Variant by Variant: A Minibinder Against a Bacterial DUF2200 Protein

The target is a DUF2200 domain-containing protein from Bacteria.

Target sequence: MKPTPEHNEKIAKLTFAGVYPHYVTKVEKKGRTKEELHQVIEWLTGFDENKLNELIEEKATFKTFFEKADLNPNAHLITGVICGYRIEEIDNELTRQARYLDKLVDELAKGRKMEKILRKSEISPSASSGTKIGNQKFTL

Starting binder design, 84 residues: GKEEEALLQELLEYIDELLDIKNDPDVEKDPELAKMAFLAYFAIGDYAEALQEGLVKNPEEVRQIVRRMVGEVVEEYRRRKRQQ

Predicted complex (target, then binder):
């Protein structure tokens, strides 16, 4: 099931300032910290804390927020279901990027280890079969 | 099957309704209402995930819980809009 154009528009209008306090609440209720939340956001977006504060203060929409981001090259490794949608099936780039963030925050709140949350390529030189080096998705 | 797909569609419609509430500028200025809306939004997302993973034993119970949750947010939203 894929997001509708209307859903994509609603996501684009969200502001990072409006969402951020609720991300903090979500992770803190589960014993994680604001510092860990910032680590996740900064890994995904390439922002530092000063830039995050600027985007909060200016009430940047998700459109502006993700346009300014230098998205982590491993973001495509974030897969699975979040908010009723399968991330790898989302066609709209902005909505997919917003769901990357939601998925990582959710994993933090659910107690996943930070080294698992912050995706790393596991491709080794000796294990080339079925690797991302081919850049092929499938399929069937 | 068909019951589970219909419930998922209903949950996604509620997510959209909550996004509209969250995007209302008056709600952004109302921390308690915003918190209610975000808590419902996250909870419905968890139910939708559980449903898609085949972990929901009683879909009708989930539907009733979610309908009550959304109804409470919508009622509080209407009440606070009337106070403006």
């Amino acid at each position: 099931m894929k997001p509708t154009p209307e859903h994509n528009e609603k996501i684009a209008k969200l502001t990072f300032a409006g969402v951020y306090p609720h991300y903090v609440t979500k992770v803190e209720k589960k014993g994680r910290t604001k510092e860990e939340l910032h680590q996740v956001i900064e890994w995904l977006t390439g922002f530092d804390e000063n830039k995050l504060n600027e985007l909060i203060e200016e009430k940047a929409t998700f459109k502006t927020f993700f346009e300014k981001a230098d998205l982590n090259p491993n973001a495509h490794l974030i897969t699975g279901v979040i908010c009723g949608y399968r991330i790898e099936e989302i066609d709209n780039e902005l909505t997919r990027q917003a769901r990357y963030l939601d998925k990582l925050v959710d994993e933090l709140a659910k107690g996943r280890k930070m080294e698992k949350i912050l995706r790393k390529s596991e491709i080794s030189p000796s294990a080339s079969s079925g690797t991302k080096i081919g850049n092929q998705k499938f399929t069937l | 099957g068909k019951e589970e797909e219909a419930l998922l569609q209903e949950l996604l419609e509620y997510i959209d309704e909550l996004l509209d509430i969250k995007n209302d500028p008056d709600v952004e200025k109302d921390p308690e209402l915003a918190k209610m809306a975000f808590l419902a939004y996250f909870a419905i997302g968890d139910y939708a995930e559980a449903l898609q993973e085949g972990l929901v034993k009683n879909p009708e119970e989930v539907r009733q819980i979610v309908r009550r949750m959304v109804g409470e947010v919508v009622e509080e939203y209407r009440r606070r809009k009337r106070q403006q």

Every structure and every verdict on binding below is a prediction, computed from a modelled interface and never measured.

Variant 1. Q: The parent, meaning the best design so far, is the starting design. In its helix 1, binder D16 hydrogen-bonds to target H7 and rests against target K10. What happens with D to Y at position 16? A: The variant ranks far lower than the parent in the predictions, so D16 stays. The model finds no trustworthy placement for Y16, so there are no new contacts to read. A likely reason is the lost negative charge, which suits a neighbour like the positively charged K10.

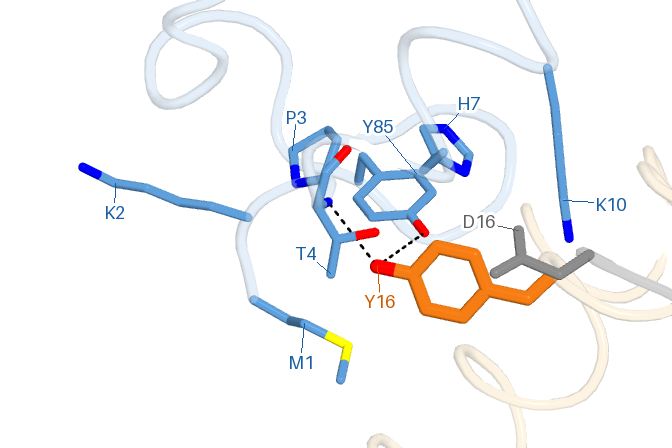
Close-up of D to Y at position 16, with the old side chain in gray, the new one in orange and target residues in blue, including H7 and K10. Dashes in these pictures mark polar contacts in a single prediction; only those that persist from model to model count as bonds in the text.

Variant 2. Q: Binder A34 sits in helix 3, where its small side chain only grazes target H22. What does A to Q at position 34 do, putting a longer, polar side chain there? A: The predicted effect is strongly negative, and the parent is unchanged. Q34 still makes only slight contact with H22, so the contacts do not explain the size of the drop. Perhaps the extra bulk is poorly tolerated at this spot, but that is a guess.

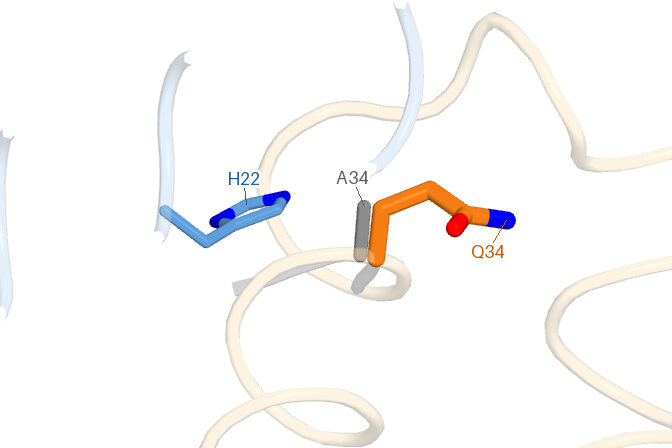
Close-up of A to Q at position 34, beside target H22.

Variant 3. Q: Further along helix 3, binder E49 lies against target V81 and forms a salt bridge with target K110, though target D106, also negative, is close by. How does E to V at position 49 fare? A: It is expected to reduce affinity by a wide margin, and E49 is kept. V49 has no pose the model trusts. Valine could suit V81, but it cannot pair with K110, and losing that charge pairing is the probable cost.

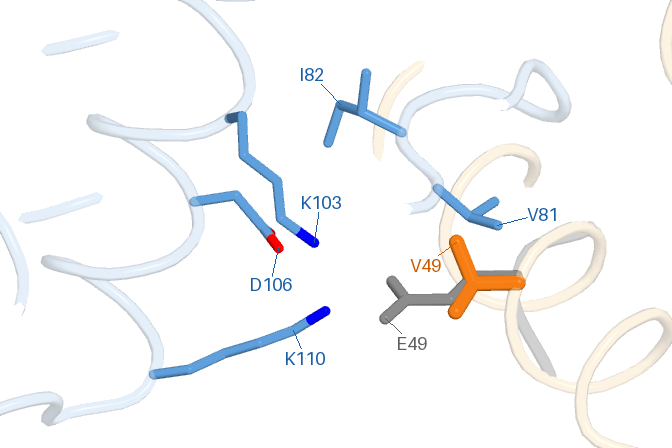
Close-up of E to V at position 49, laid onto the earlier design's pose, with target V81, K103, D106 and K110 among the residues drawn.

Variant 4. Q: Binder F42, in helix 3, rests against target H22 and K26. What does F to W at position 42 change, trading one aromatic side chain for a larger one? A: This variant scores above the parent and becomes the new parent, so W42 is carried forward. W42 now meets target Y23, K26, C83 and D102, and binder D16 gains packing against target H7. The larger aromatic surface probably lets this position cover more of the target.

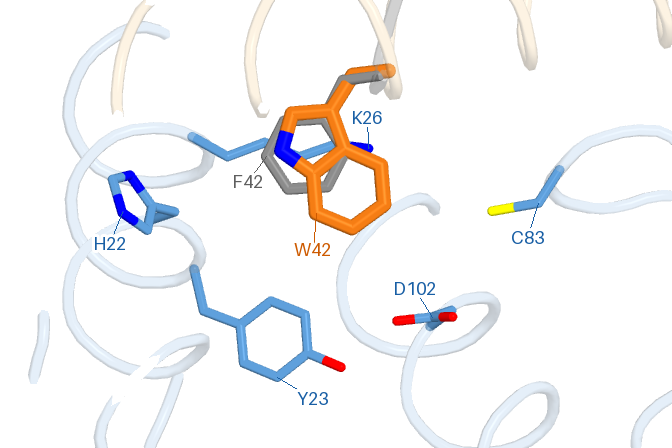
Close-up of F to W at position 42, with target H22, Y23, K26, C83 and D102.

Variant 5. Q: With W42 in place, attention moves to binder D20 in helix 1, which lies against target K10 and forms a salt bridge with it. What follows from D to R at position 20? A: The variant ranks lower than the parent in predicted binding, and D20 remains. R20 still touches K10, but the salt bridge is gone, as is binder D16's packing on target H7 and K10. Two positive side chains facing each other should repel, which plausibly accounts for the loss.

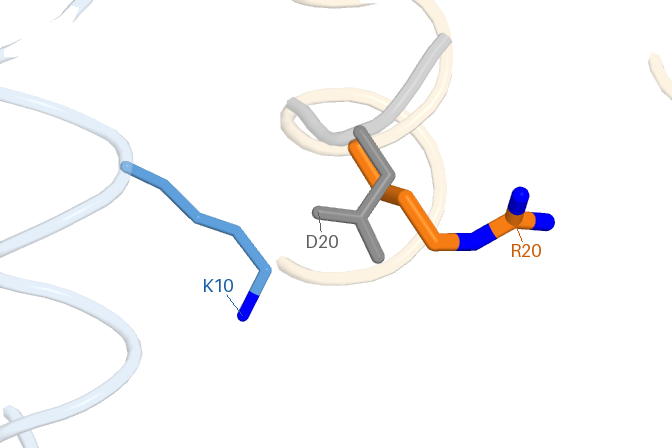
Close-up of D to R at position 20, beside target K10.

Variant 6. Q: Binder K35 is in helix 3 and has only a marginal contact with target H22. Does K to G at position 35, which removes the whole side chain, matter? A: Hardly at all: the predicted score is about level with the parent's, and K35 stays. G35 has the same marginal contact with H22. The likely reading is that the lysine side chain was contributing little here.

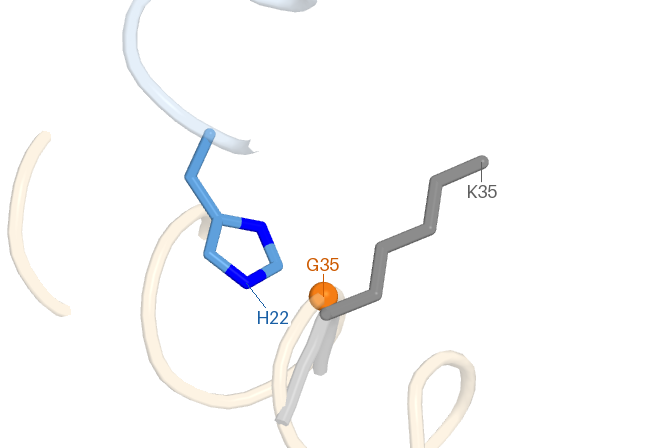
Close-up of K to G at position 35, beside target H22.

Variant 7. Q: Near the start of helix 1, binder E5 comes just within reach of target M1. What does E to D at position 5 do, shortening the side chain but keeping its charge? A: The predictions place it roughly even with the parent, which is retained. D5 has the same faint contact with M1. With the charge unchanged and so little contact at stake, a neutral result is unsurprising.

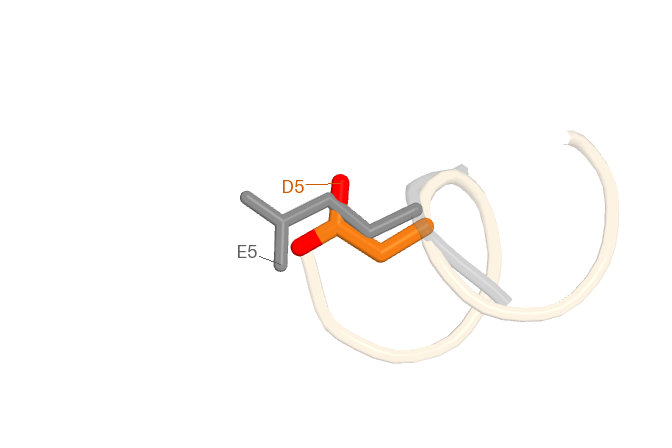
Close-up of E to D at position 5, where no target residue is close enough to be drawn.

Variant 8. Q: Binder E28, in helix 2, forms a salt bridge with target K59, which sits in a loop. What is the effect of E to D at position 28, again a shorter side chain with the same charge? A: No clear change in affinity is expected, and the parent keeps E28. D28 loses the salt bridge and comes only lightly near target T15 and G18. That suggests the pairing with K59 adds little to the predicted binding.

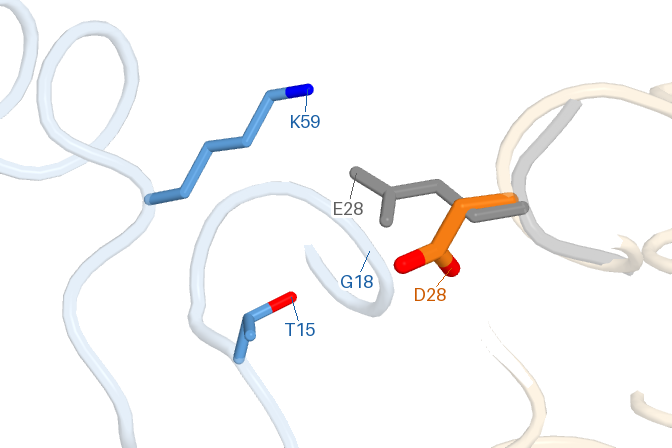
Close-up of E to D at position 28, with target T15, G18 and K59.

Variant 9. Q: Position 16 returns, now in the parent with W42, where binder D16 hydrogen-bonds to target H7 and packs against both H7 and K10. How does D to Q at position 16 compare, being polar but uncharged? A: It scores far below the parent in the predictions, so D16 holds its place. Q16 does hydrogen-bond to target T4 and K10 and still packs on H7. Elsewhere, binder Q9 loses target M1 and binder N23 loses its packing on target K13. Since new hydrogen bonds do not rescue the variant, the missing negative charge is again the likeliest reason.

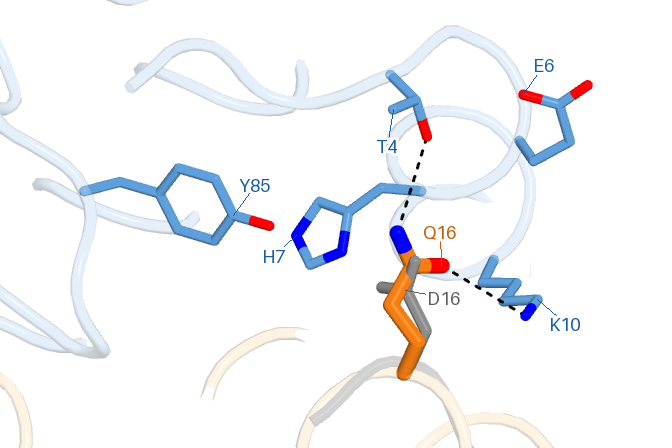
Close-up of D to Q at position 16, with target T4, H7 and K10 among the residues drawn.

Variant 10. Q: Binder F38, in helix 3, packs against target V19 and H22. What becomes of F to M at position 38, which keeps a greasy side chain but removes the aromatic ring? A: The predicted effect is negative, and F38 stays in the parent. M38 still covers V19 and H22, binder W42 adds packing on H22, and binder K22 gains a hydrogen bond to the backbone of target G18. Against that, binder N23 loses its hydrogen bond to the backbone of target L14, and binder D46 its salt bridge with target K110. Loss of the ring beside H22 may also contribute.

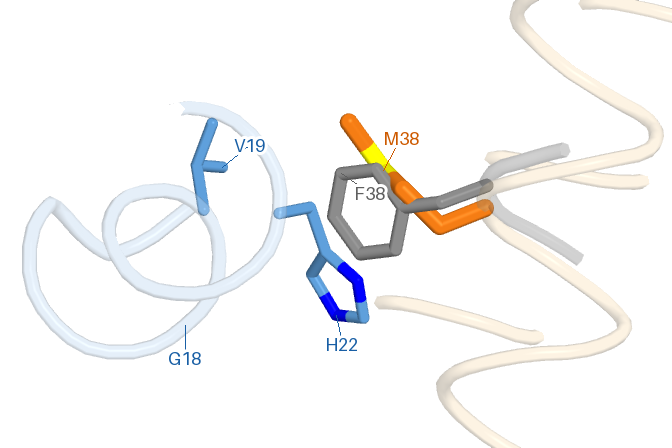
Close-up of F to M at position 38, with target G18, V19 and H22.

Variant 11. Q: The same F38, with the same V19 and H22 contacts, can also be made larger. What does F to W at position 38 do? A: It is predicted to bind about as well as the parent, which is not replaced. W38 rests on V19 and H22 as before, while binder D16 loses its packing on target H7. Having an aromatic side chain here seems to matter more than its exact size.

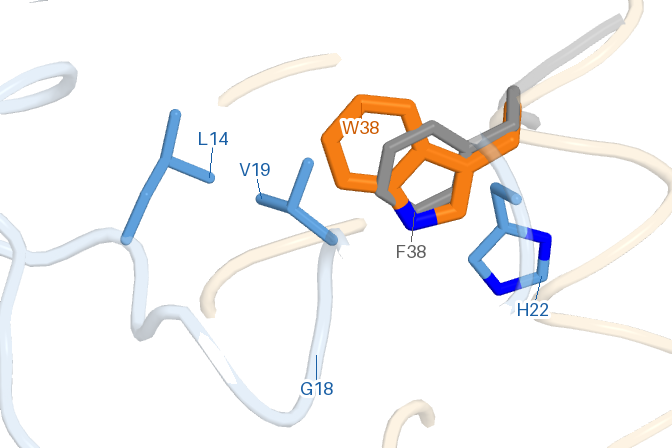
Close-up of F to W at position 38, with target L14, G18, V19 and H22.

Variant 12. Q: A to Q at position 34 comes up a second time, now with W42 in the parent. A34 still only brushes target H22. Does the new background alter the result? A: No; the variant again ranks far lower in the predictions, and A34 remains. Q34 gains nothing beyond the same slight touch on H22. Binder W42 picks up target V105, but binder D16 loses packing on target H7, N23 its hydrogen bond to the backbone of target L14, and D46 its salt bridge with target K110. These losses fit a disturbed interface, though nothing at position 34 itself shows the cause.

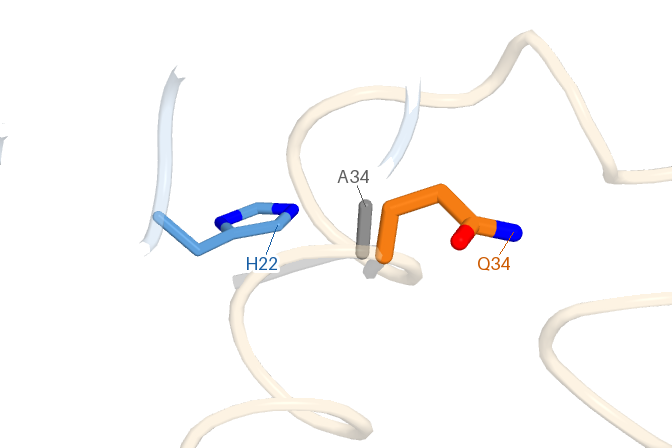
Close-up of A to Q at position 34 in the parent with W42, beside target H22.

Variant 13. Q: Binder D16 in helix 1 still hydrogen-bonds to target H7 and packs on H7 and K10. What about D to S at position 16, which is small, polar and uncharged? A: A large drop in affinity is expected, and D16 is kept. S16 hydrogen-bonds to K10 through both its side chain and its backbone, but its contacts with H7 are gone. As with Y and Q, the negative charge is missing, and that is the one explanation that fits all three.

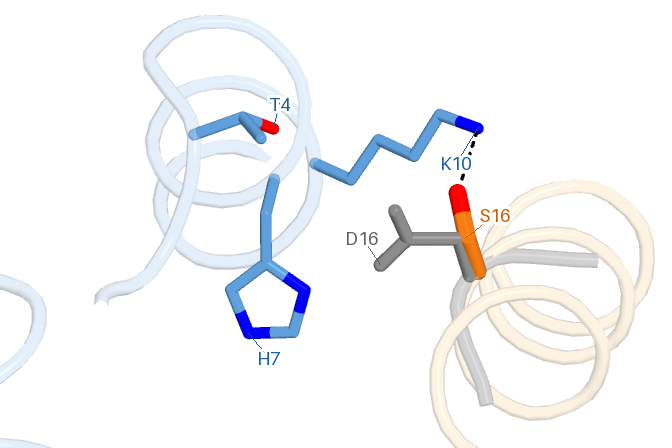
Close-up of D to S at position 16, with target T4, H7 and K10.

Variant 14. Q: Binder Q52, in helix 3, lies against target V81, in a loop. What does Q to Y at position 52 bring, with an aromatic ring that also carries a hydroxyl? A: Predicted affinity improves on the parent's, and the variant takes its place, so W42 and Y52 are both carried forward. Y52 keeps V81 and adds a hydrogen bond to the backbone of target G84, while binder D16 loses packing on target H7. Tyrosine probably suits this loop because it offers both a broad nonpolar face and a polar group.

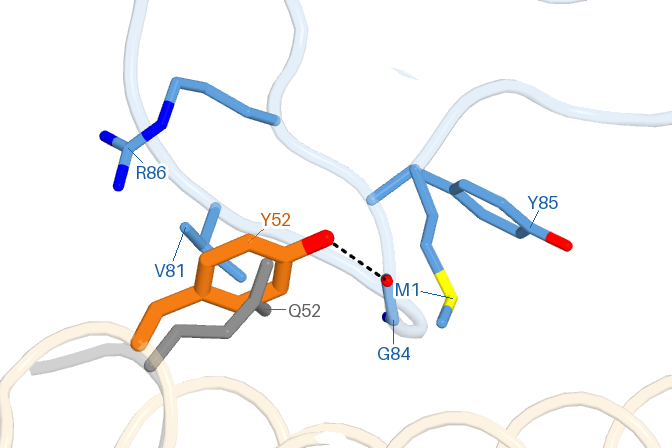
Close-up of Q to Y at position 52, with target V81, G84, Y85 and R86 among the residues drawn.

Variant 15. Q: Binder L8, in helix 1, packs on target M1. What happens with L to I at position 8, which has the same size and greasiness but a different branching? A: The two designs are predicted to bind about equally well, so L8 stays. I8 makes the same contact with M1. Either side chain offers M1 a similar nonpolar surface, which probably explains the tie.

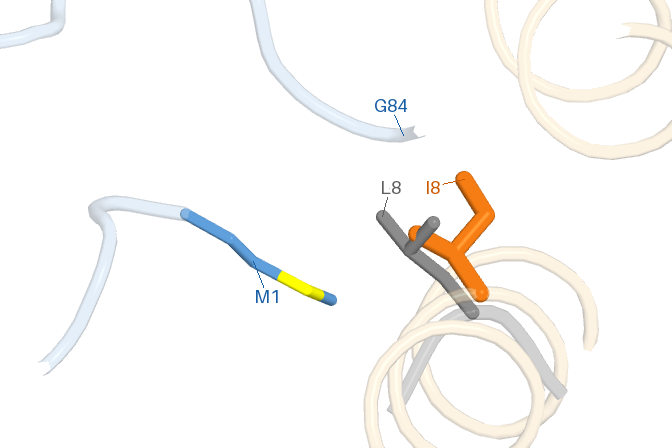
Close-up of L to I at position 8, with target M1 and G84.

Variant 16. Q: Binder L19, also in helix 1, sits against target K10, I11 and L14. What does L to A at position 19 do, cutting the side chain back to a stub? A: The variant falls far below the parent in predicted binding, and L19 is retained. A19 has only a trace of contact with K10. Binder D16 gains a backbone hydrogen bond to K10 but loses its packing there, and binder K22 loses target L14. The likely cause is lost nonpolar contact with I11 and L14.

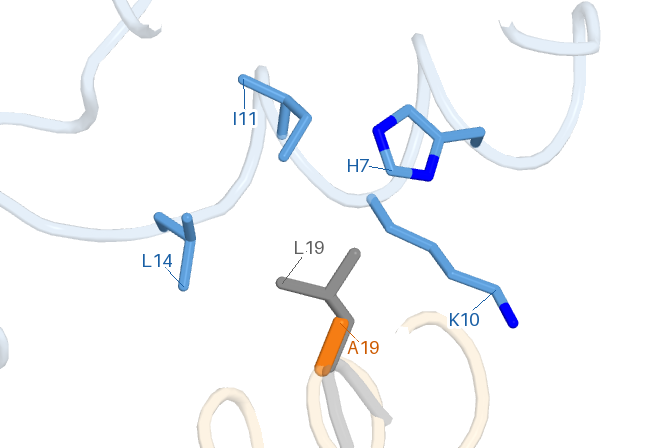
Close-up of L to A at position 19, with target H7, K10, I11 and L14.

Variant 17. Q: Binder L12, in helix 1, packs against target M1, G84 and Y85. How does L to F at position 12 do, with a bulkier, aromatic side chain? A: It is expected to reduce affinity sharply, and L12 stays. F12 touches the same three residues, and binder A48 even gains contact with G84, so the contacts do not explain the fall. The added bulk may fit poorly here, but the model does not show that directly.

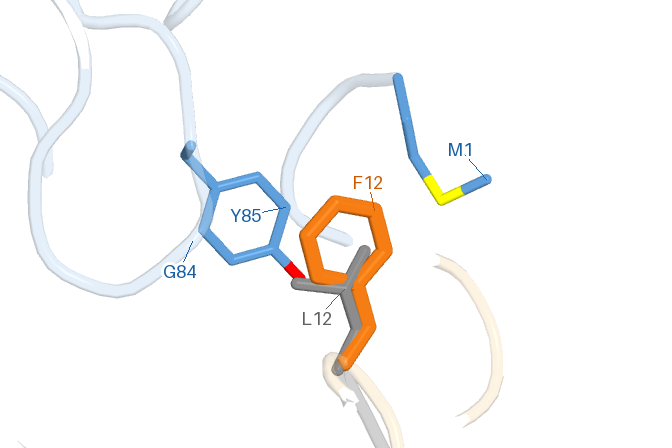
Close-up of L to F at position 12, with target M1, G84 and Y85.

The overall best is therefore the starting design with two edits, F to W at position 42 and Q to Y at position 52. It ranks far higher than the start in predicted binding.

Final binder sequence: GKEEEALLQELLEYIDELLDIKNDPDVEKDPELAKMAFLAYWAIGDYAEALYEGLVKNPEEVRQIVRRMVGEVVEEYRRRKRQQ

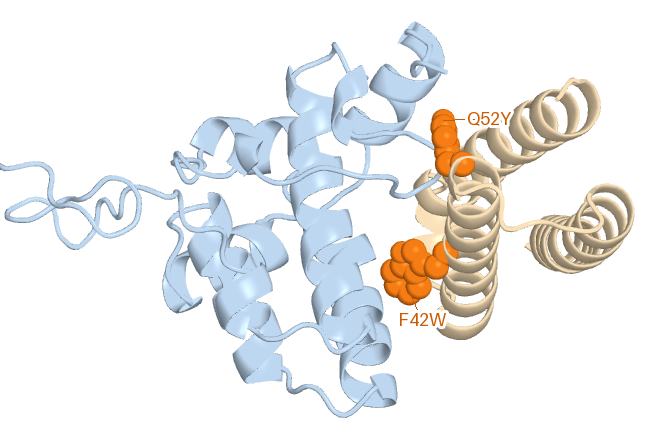
The whole final complex, with the target in pale blue, the binder in pale orange and the side chains that differ from the start as orange spheres.

What this target wants from a binder

The predictions favor two binder helices, 1 and 3, that match charge with charge and greasy surface with greasy surface. In helix 1, position 16 should keep its aspartate near target H7 and K10: Y, Q and S all fare much worse, even when hydrogen bonds form. Position 20 also favors a negative charge facing K10, and arginine is best avoided. Position 19 needs a full-sized nonpolar side chain against I11 and L14. Position 12 favors leucine over phenylalanine, for reasons the contacts leave open, while position 8 accepts leucine or isoleucine against M1.

In helix 3, position 38 favors an aromatic side chain over V19 and H22, with F and W about equal and M weaker. Position 42 favors tryptophan near H22, Y23 and K26, and position 52 favors tyrosine against V81 and G84. Position 49 should stay negative to pair with K110, despite D106 nearby. Position 34 should stay small, since glutamine does badly in both backgrounds. Binder N23, Y41 and D46 also make polar contacts, with the backbone of K10 and L14, with R99 and with K110, but none was edited, so their importance is untested. Positions 5, 28 and 35 look tolerant of the single change tried at each.